# Mutating a nanobody against actinorhodin polyketide synthase

The target is actinorhodin polyketide synthase from actinomycetes, or possibly one domain of it.

Target sequence: MATILSLDKLLALLSESAGEDESIDYTGDILDMEFEALGYDSLAMFNTVNRVERDYGISVGDDIVANAKTPRLLLAEINERLRAVG

The site runs from target D21 to Y40. It includes an acidic loop (D21, E22), a strand (S23 to T27), a loop carrying M33 and E34, and a short helix (E36 to L38).

The binder is a 125-residue nanobody.

Starting sequence: QVQLVESGGGVVQPGRSLRLSCAASGSIFSIYNEGWYRQAPGKQRELVASINSADGETNYADSVKGRFTISRDNSKNTMYLQMNSLKPEDTAVYYCYAVHRFPFSGGKLIILLYWGQGTQVTVSS

In silico complex, binder last:
Amino acid sequence: MATILSLDKLLALLSESAGEDESIDYTGDILDMEFEALGYDSLAMFNTVNRVERDYGISVGDDIVANAKTPRLLLAEINERLRAVG
Amino acid sequence: QVQLVESGGGVVQPGRSLRLSCAASGSIFSIYNEGWYRQAPGKQRELVASINSADGETNYADSVKGRFTISRDNSKNTMYLQMNSLKPEDTAVYYCYAVHRFPFSGGKLIILLYWGQGTQVTVSS
Repeated sequence: MATILSLDKLLALLSESAGEDESIDYTGDILDMEFEALGYDSLAMFNTVNRVERDYGISVGDDIVANAKTPRLLLAEINERLRAVG
Repeated sequence: QVQLVESGGGVVQPGRSLRLSCAASGSIFSIYNEGWYRQAPGKQRELVASINSADGETNYADSVKGRFTISRDNSKNTMYLQMNSLKPEDTAVYYCYAVHRFPFSGGKLIILLYWGQGTQVTVSS
């Protein structure tokens, strides 16, 4: 059974990395909005990716922050790597 | 419920300027981040500019840096996009958006996303 990272979990990690410490609910379709438009900077993104790499024992590469600009793209990249490990 | 209403679009010649406005009304929620997307026919929408409500930090697409300036007037709940030195490739429907974040009872953080209806900007030679 493959482990996957959900949108809700990604947003929770992003909020924690930005100094916010609670679960997230949202309204509206944010999957294709850039993280910058949602208010997350490169530091928050880098910290979130490092947290995923540490917690799940995977490597996604430093270019992912520059290339996966939306939640849909980032989840796709991360989950491809999680499926390969599982 | 927040409503966003854009204005200021129109048809202009290359090299001219336009100022778009995005007026927010309704809701008691605080705007956390806001900005502009644009979409030309047959293309995916593109983030043009954003401004963070807490520290006023601005970000711009490379294609508009130096020509466009985003700002806000907190007393009017209105965001502006000053578009100078307009080019034909700036032709698009421009949409403002706002992201609200607020703590909710039960320890949840709520993200609310709002869009305006769009305003047409046409730059023709």

Numbering is sequential along each chain rather than by an antibody scheme. Every structure and change in binding here is computed, and none has been checked by measurement. Each mutant is built on and compared with the incumbent, the best design so far. Residues are the binder's unless marked as the target's.

## Y97L + K108E + L109S

In CDR3, Y97 rests on target M33 and A37 and hydrogen-bonds to the A37 backbone. K108 forms a salt bridge with target D25, while L109 pairs with the strand's backbone and touches target I24.

The mutant's predicted affinity falls sharply, and no reliable pose emerges. Glutamate may repel target D25, and the other mutations remove a hydroxyl and nonpolar bulk.

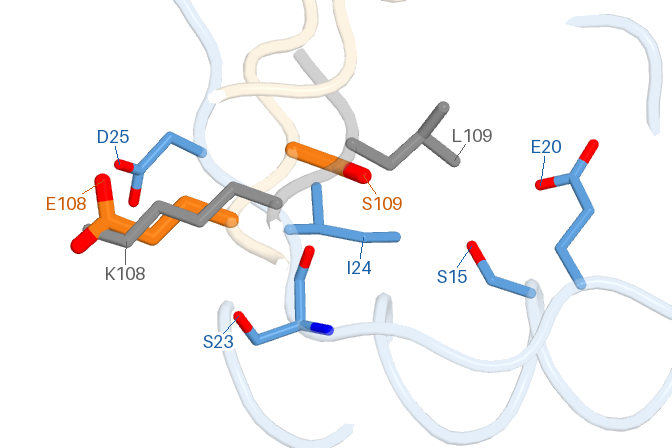
L109S and K108E overlaid on the incumbent's pose near target S23, I24 and D25, with old side chains gray, new ones orange and target residues blue. These views use one predicted model apiece and draw its polar contacts as dashes; the discussion ignores those that don't recur across predictions.

## G107S + L109K + L113D

G107 grazes target E22 and S23, L109 lies against target I24, and L113 covers target M33.

The computed effect on binding is strongly unfavorable, with no dependable placement. Putting charges where two leucines met nonpolar partners is a plausible cause.

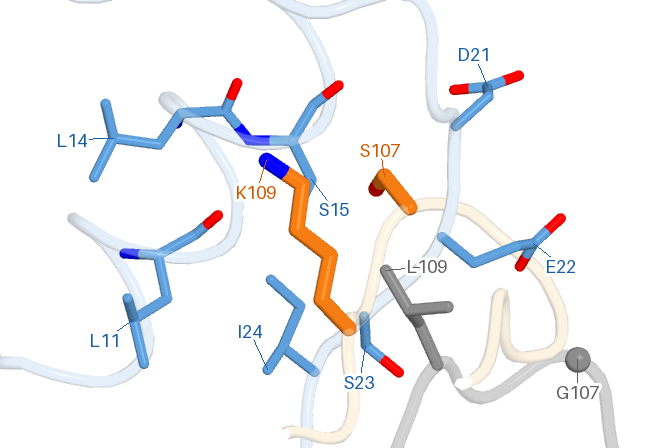
L109K and G107S overlaid on the incumbent's pose near target E22, S23 and I24.

## Y97L + L113F

Y97 and L113 both contact target M33, and Y97 also holds target A37.

The pair is expected to weaken binding greatly, and its pose is uncertain. Both positions stay hydrophobic, so shape or the tyrosine hydroxyl may matter.

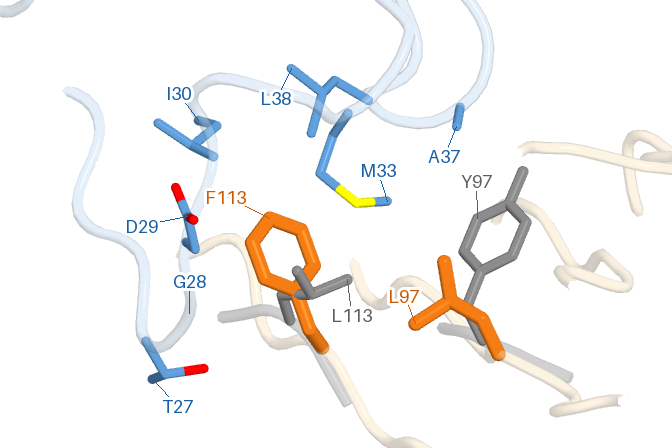
L113F and Y97L near target I30, M33, A37 and L38.

## N33Y + Y97F + I111N

N33, in CDR1, and Y97 each hydrogen-bond to the backbone of target A37. I111 pairs with the strand and touches target I24 and Y26.

These mutations seem to diminish modelled affinity severely, leaving no trustworthy pose. Both groups that bonded to target A37 are gone and a nonpolar contact turns polar, so the blame cannot be divided.

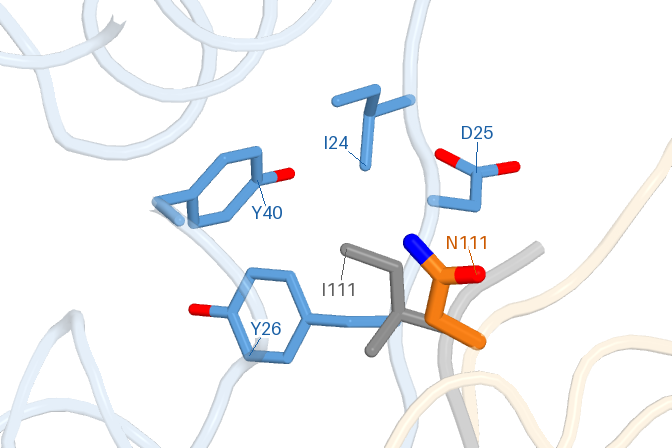
I111N overlaid on the incumbent's pose near target I24, D25 and Y26.

## P103R + I110R

P103 has no lasting contact, and I110 only brushes target D25.

Predicted affinity increases, and this mutant becomes the incumbent. R103 hydrogen-bonds to target S17 and R110 lies against target D25, though L109 loses its backbone bond to target S23. Positive charge probably suits this acidic surface.

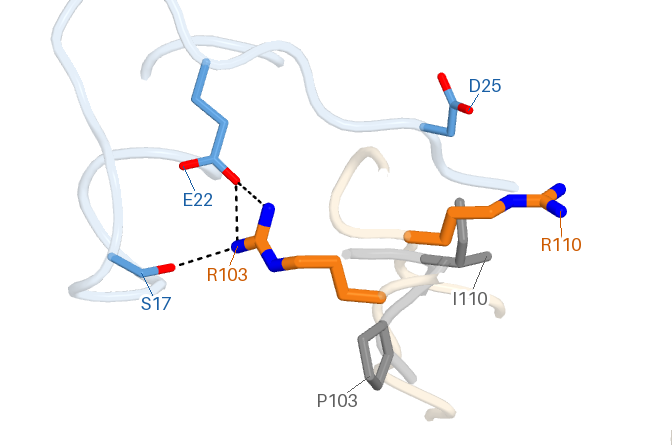
P103R and I110R near target S17, E22 and D25.

## Y32T + L112S

Y32 lies on target L38 and G39, bonding to the G39 backbone. L112 rests on target T27.

The computed effect is favorable, and both mutations carry forward. T32 has no steady partner, S112 scarcely reaches target T27, and N33 loses contacts. Meanwhile R101 engages target E20, L38 and Y40, which may compensate, but the contacts do not clearly explain the gain.

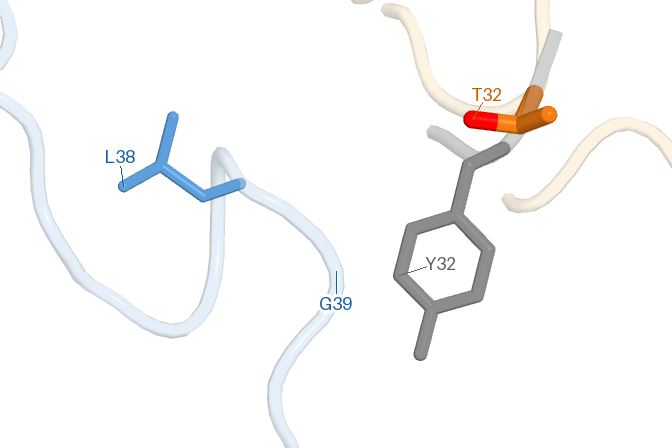
Y32T near target L38 and G39.

## Y97K + V99F

Y97 sits on target M33 and A37, and V99 meets target L38.

The combination is expected to weaken binding substantially, and no convincing pose is found. Lysine brings charge to a nonpolar patch, while phenylalanine may crowd it.

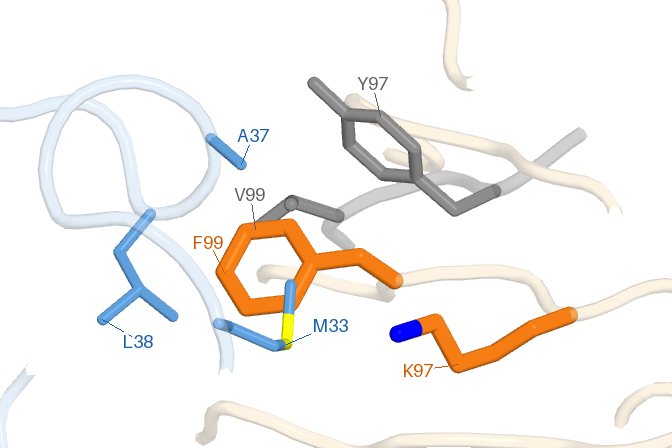
V99F and Y97K near target M33, A37 and L38.

## L109K + I111F + S112G

L109 touches target E20 and I24, and I111 touches target I24 and Y26. Both pair with the strand's backbone, while S112 grazes target T27.

Modelled affinity seems to diminish greatly. K109 hardly meets the strand. F111 reaches target Y40, but it and L113 lose their backbone bonds to target T27. The strand pairing appears to be coming apart.

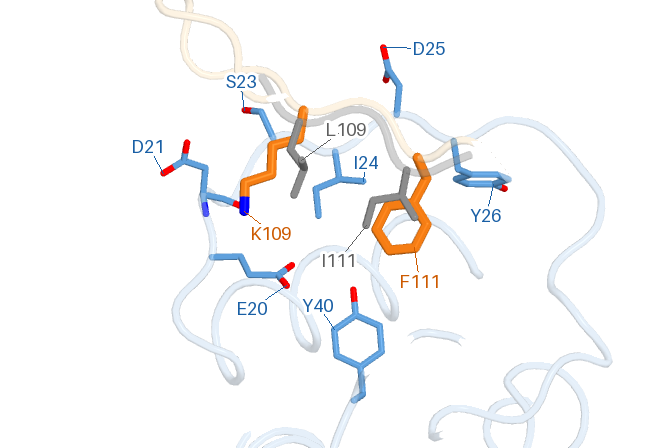
I111F and L109K near target S23, I24, Y26 and Y40.

## Y97D + V99I + I111F

Y97 and V99 cover target M33, A37 and L38, while I111 lies on target I24 and Y26.

Predicted affinity drops steeply, and the binder cannot be placed with confidence. Aspartate is an unlikely fit for the nonpolar patch, and the two larger side chains may also interfere.

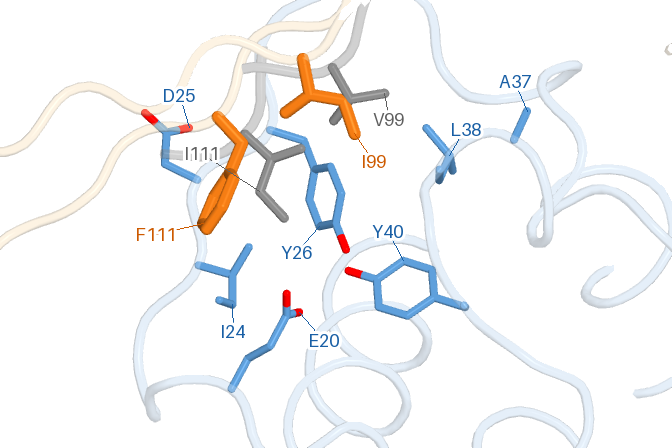
I111F and V99I overlaid on the incumbent's pose near target I24, Y26, A37 and L38.

## E57A + F102E + G107K

E57, in CDR2, and F102 have no steady partners. G107 skims target D21 to S23.

The computed effect is favorable, making this the new incumbent. K107 forms a salt bridge with target D21, lies on target E22 and bonds to the backbone of target S23. A57 and E102 make no lasting contact, so lysine is the likeliest contributor, although it is not tested alone.

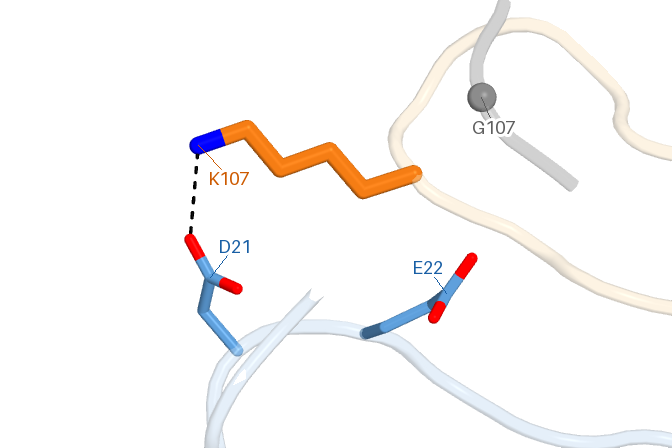
G107K near target D21 and E22.

## Y97S + L109F

Y97 contacts target M33 and A37, and L109 contacts target E22 and I24 alongside its backbone pairing.

The pair is expected to weaken binding heavily, with no credible pose. Serine probably leaves a gap, and phenylalanine may fit the strand poorly.

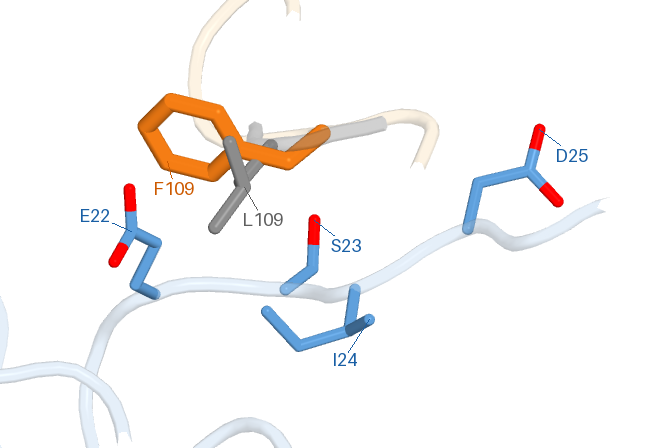
L109F overlaid on the incumbent's pose near target E22, S23 and I24.

## R103L + S112Y

In the incumbent, R103 forms a salt bridge with target E22, and S112 hydrogen-bonds to target T27.

These mutations seem to diminish modelled affinity. L103 only grazes target S17, Y112 lies on target D25 instead, and K107 loses its bridge to target D21. Weaker charge pairing with the acidic loop may be responsible, despite a bridge gained between K108 and target D25.

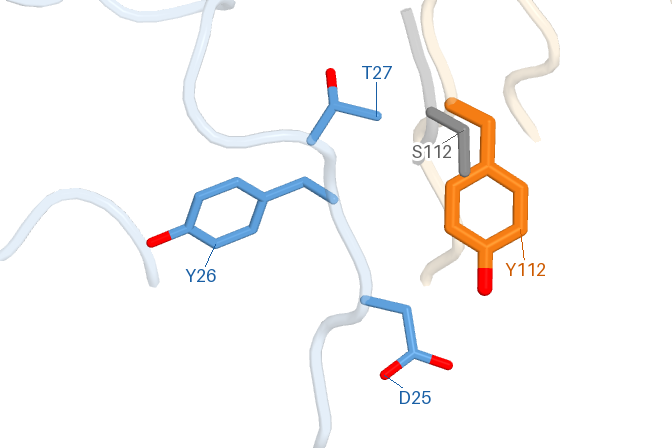
S112Y near target D25, Y26 and T27.

## R101V + K107V

R101 hydrogen-bonds to target Y40 and the backbone of target L38. K107 pairs its charge with target D21.

Predicted affinity decreases. V101 has no steady contact, and V107 keeps only the backbone bond to target S23. Valine presumably lacks the reach and polarity these positions use.

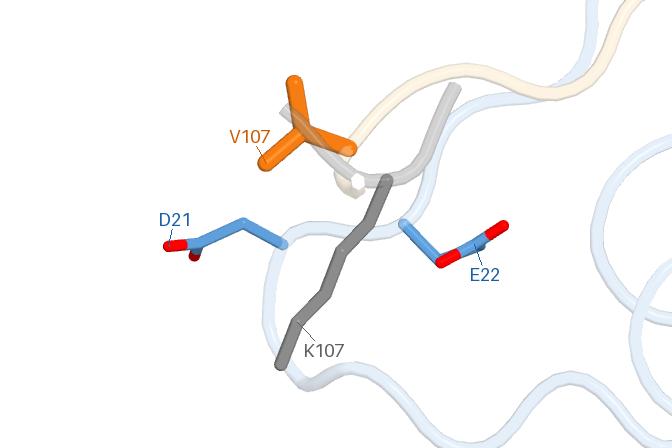
K107V near target D21 and E22.

## N59V + V99A + L113F

N59 touches target E36, and V99 touches target L38. L113 covers target M33 and bonds to the backbone of target T27.

The computed effect is very unfavorable. V59 still meets target E36, but A99 lets go of target L38. F113 spreads over target I30, M33 and L38 and loses the backbone bond, so wider hydrophobic contact apparently cannot replace the original fit.

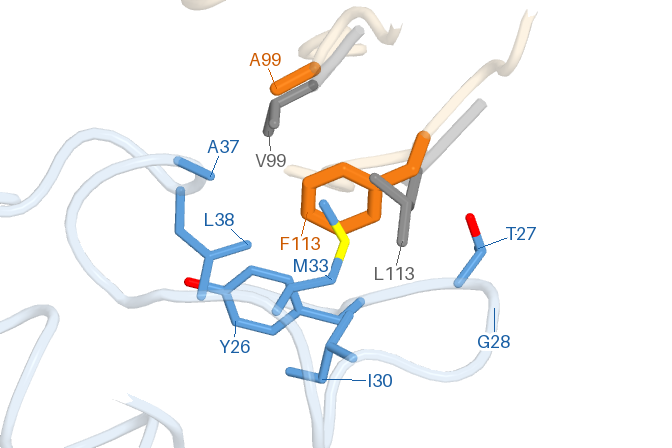
L113F and V99A near target T27, I30, M33 and L38.

## N59T + I111N

N59 lies against target E36. I111 now touches target I24 and I30 while pairing with the strand.

The pair is expected to weaken binding. T59 keeps its contact, and N111 keeps the pairing and adds a hydrogen bond to target Y26. However, N111 leaves target I30, V99 leaves target L38, and R101 loses its hydrogen bonds. A polar group may unsettle this hydrophobic cluster.

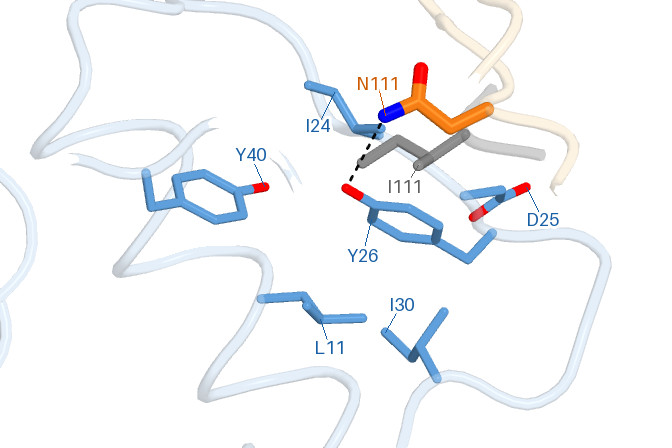
I111N near target I24, Y26 and I30.

## Y97H + V99I + L113S

Y97, V99 and L113 together cover target M33, A37 and L38.

Modelled affinity seems to diminish sharply. H97 keeps only target M33, I99 shifts to target M33 and A37, and S113 turns toward target G28 and D29. Framework Y37 loses its hydrogen bonds to target E34, suggesting that the nanobody sits differently on the patch.

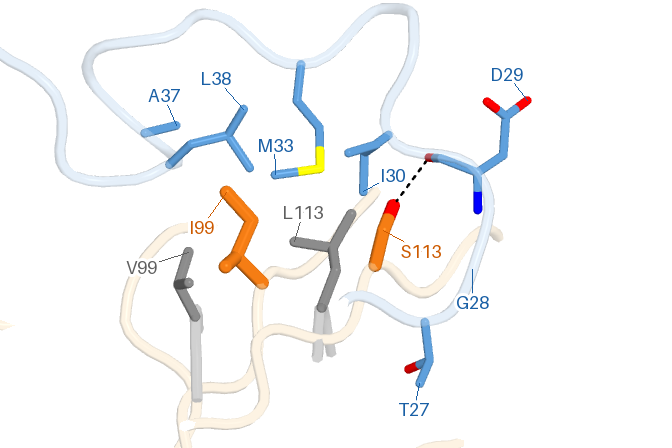
L113S and V99I near target D29, M33, A37 and L38.

## Y97R + L113G

Y97 and L113 share target M33, with Y97 also bonding to the backbone of target A37.

Predicted affinity falls a long way. R97 touches only target M33, and G113 retains just its backbone bond. R45 gains a salt bridge with target D32, but Y37 no longer rests on target M33, E34 and A37. The new charge pair probably cannot repay the lost packing.

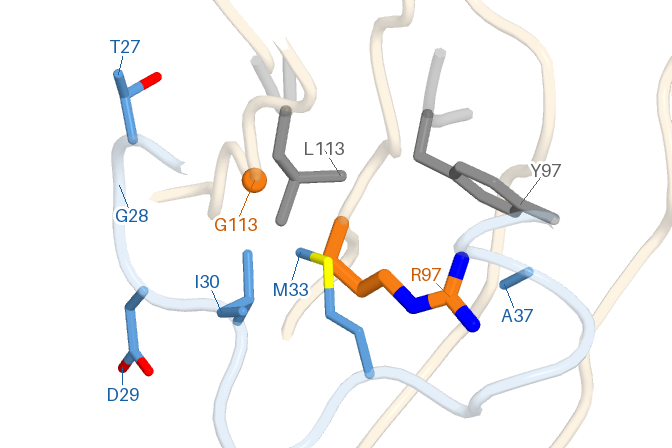
L113G and Y97R near target T27, M33 and A37.

## S50R + R101K + R103L

S50 brushes target E36, R101 bonds to target L38 and Y40, and R103 bridges to target E22.

The computed effect is markedly unfavorable. R50 gains a salt bridge with target E36, and K101 keeps the hydrogen bonds while adding a bridge to target E20. Yet L103 gives up the bridge to target E22, and K107 loses its bonds to target D21 and S23. Release of the acidic loop may contribute, though the contacts hardly explain so large a drop.

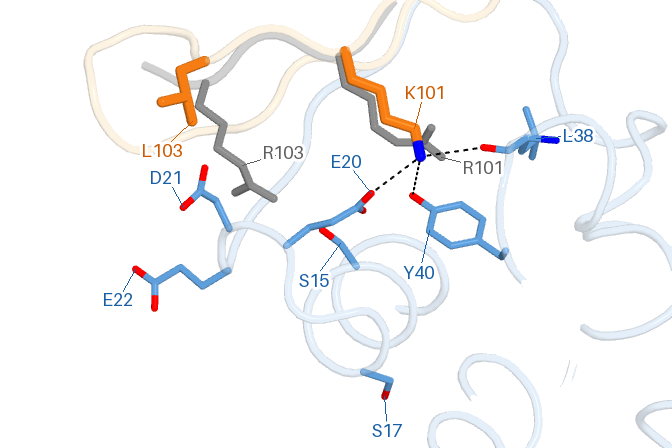
R101K and R103L near target E20, E22, L38 and Y40.

## I111V + S112R

I111 touches target I24 and I30, and S112 hydrogen-bonds to target T27.

The pair is expected to weaken binding considerably. V111 keeps the backbone pairing but touches target Y26 instead, while R112 meets target T27 without the hydrogen bond. K107 again loses target D21 and S23, so a poorer fit here may disturb the loop farther along.

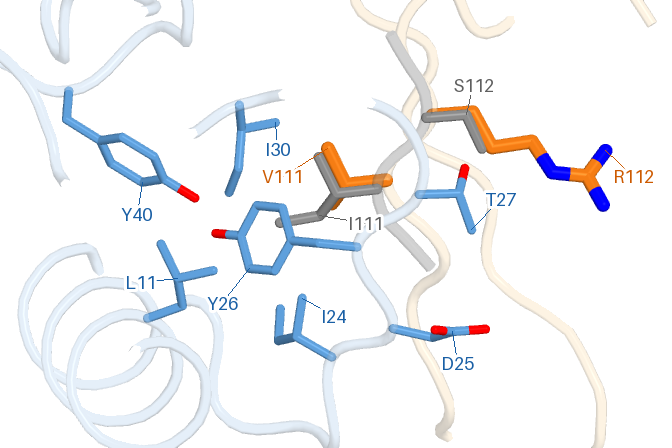
I111V and S112R near target I24, Y26, T27 and I30.

## The resulting design

The best design carries Y32T + E57A + F102E + P103R + G107K + I110R + L112S. It is predicted to bind far better than the start, with moderate confidence in the modelled interface.

Final sequence: QVQLVESGGGVVQPGRSLRLSCAASGSIFSITNEGWYRQAPGKQRELVASINSADGATNYADSVKGRFTISRDNSKNTMYLQMNSLKPEDTAVYYCYAVHRERFSGKKLRISLYWGQGTQVTVSS

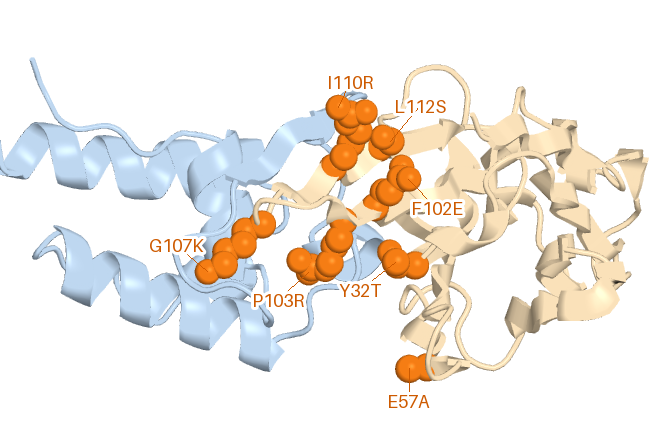
The whole final complex, with the target pale blue, the binder pale orange and side chains that differ from the start as orange spheres.

## What this target wants from a binder

Because the mutations come in groups, each position's role is an inference. The predictions favor a snug, mostly nonpolar cover over target M33, A37 and L38, supplied by Y97, V99 and L113 with framework Y37, L47 and W115. Y97 offers both a ring and a hydroxyl, and every mutant that replaces it fares far worse.

They also favor CDR3 pairing backbone to backbone with target S23, D25 and T27. L109 and I111 supply aliphatic side chains against target I24, and small, polar S112 bonds to target T27.

Around this core, the models prefer long, basic side chains: R103 for target E22, K107 for target D21 and R110 for target D25, with R101 bonding to target L38 and Y40. The predicted gains come from sets of mutations outside the core. They argue against resizing the core residues, making them polar or charged, or giving up the salt bridges to the acidic loop.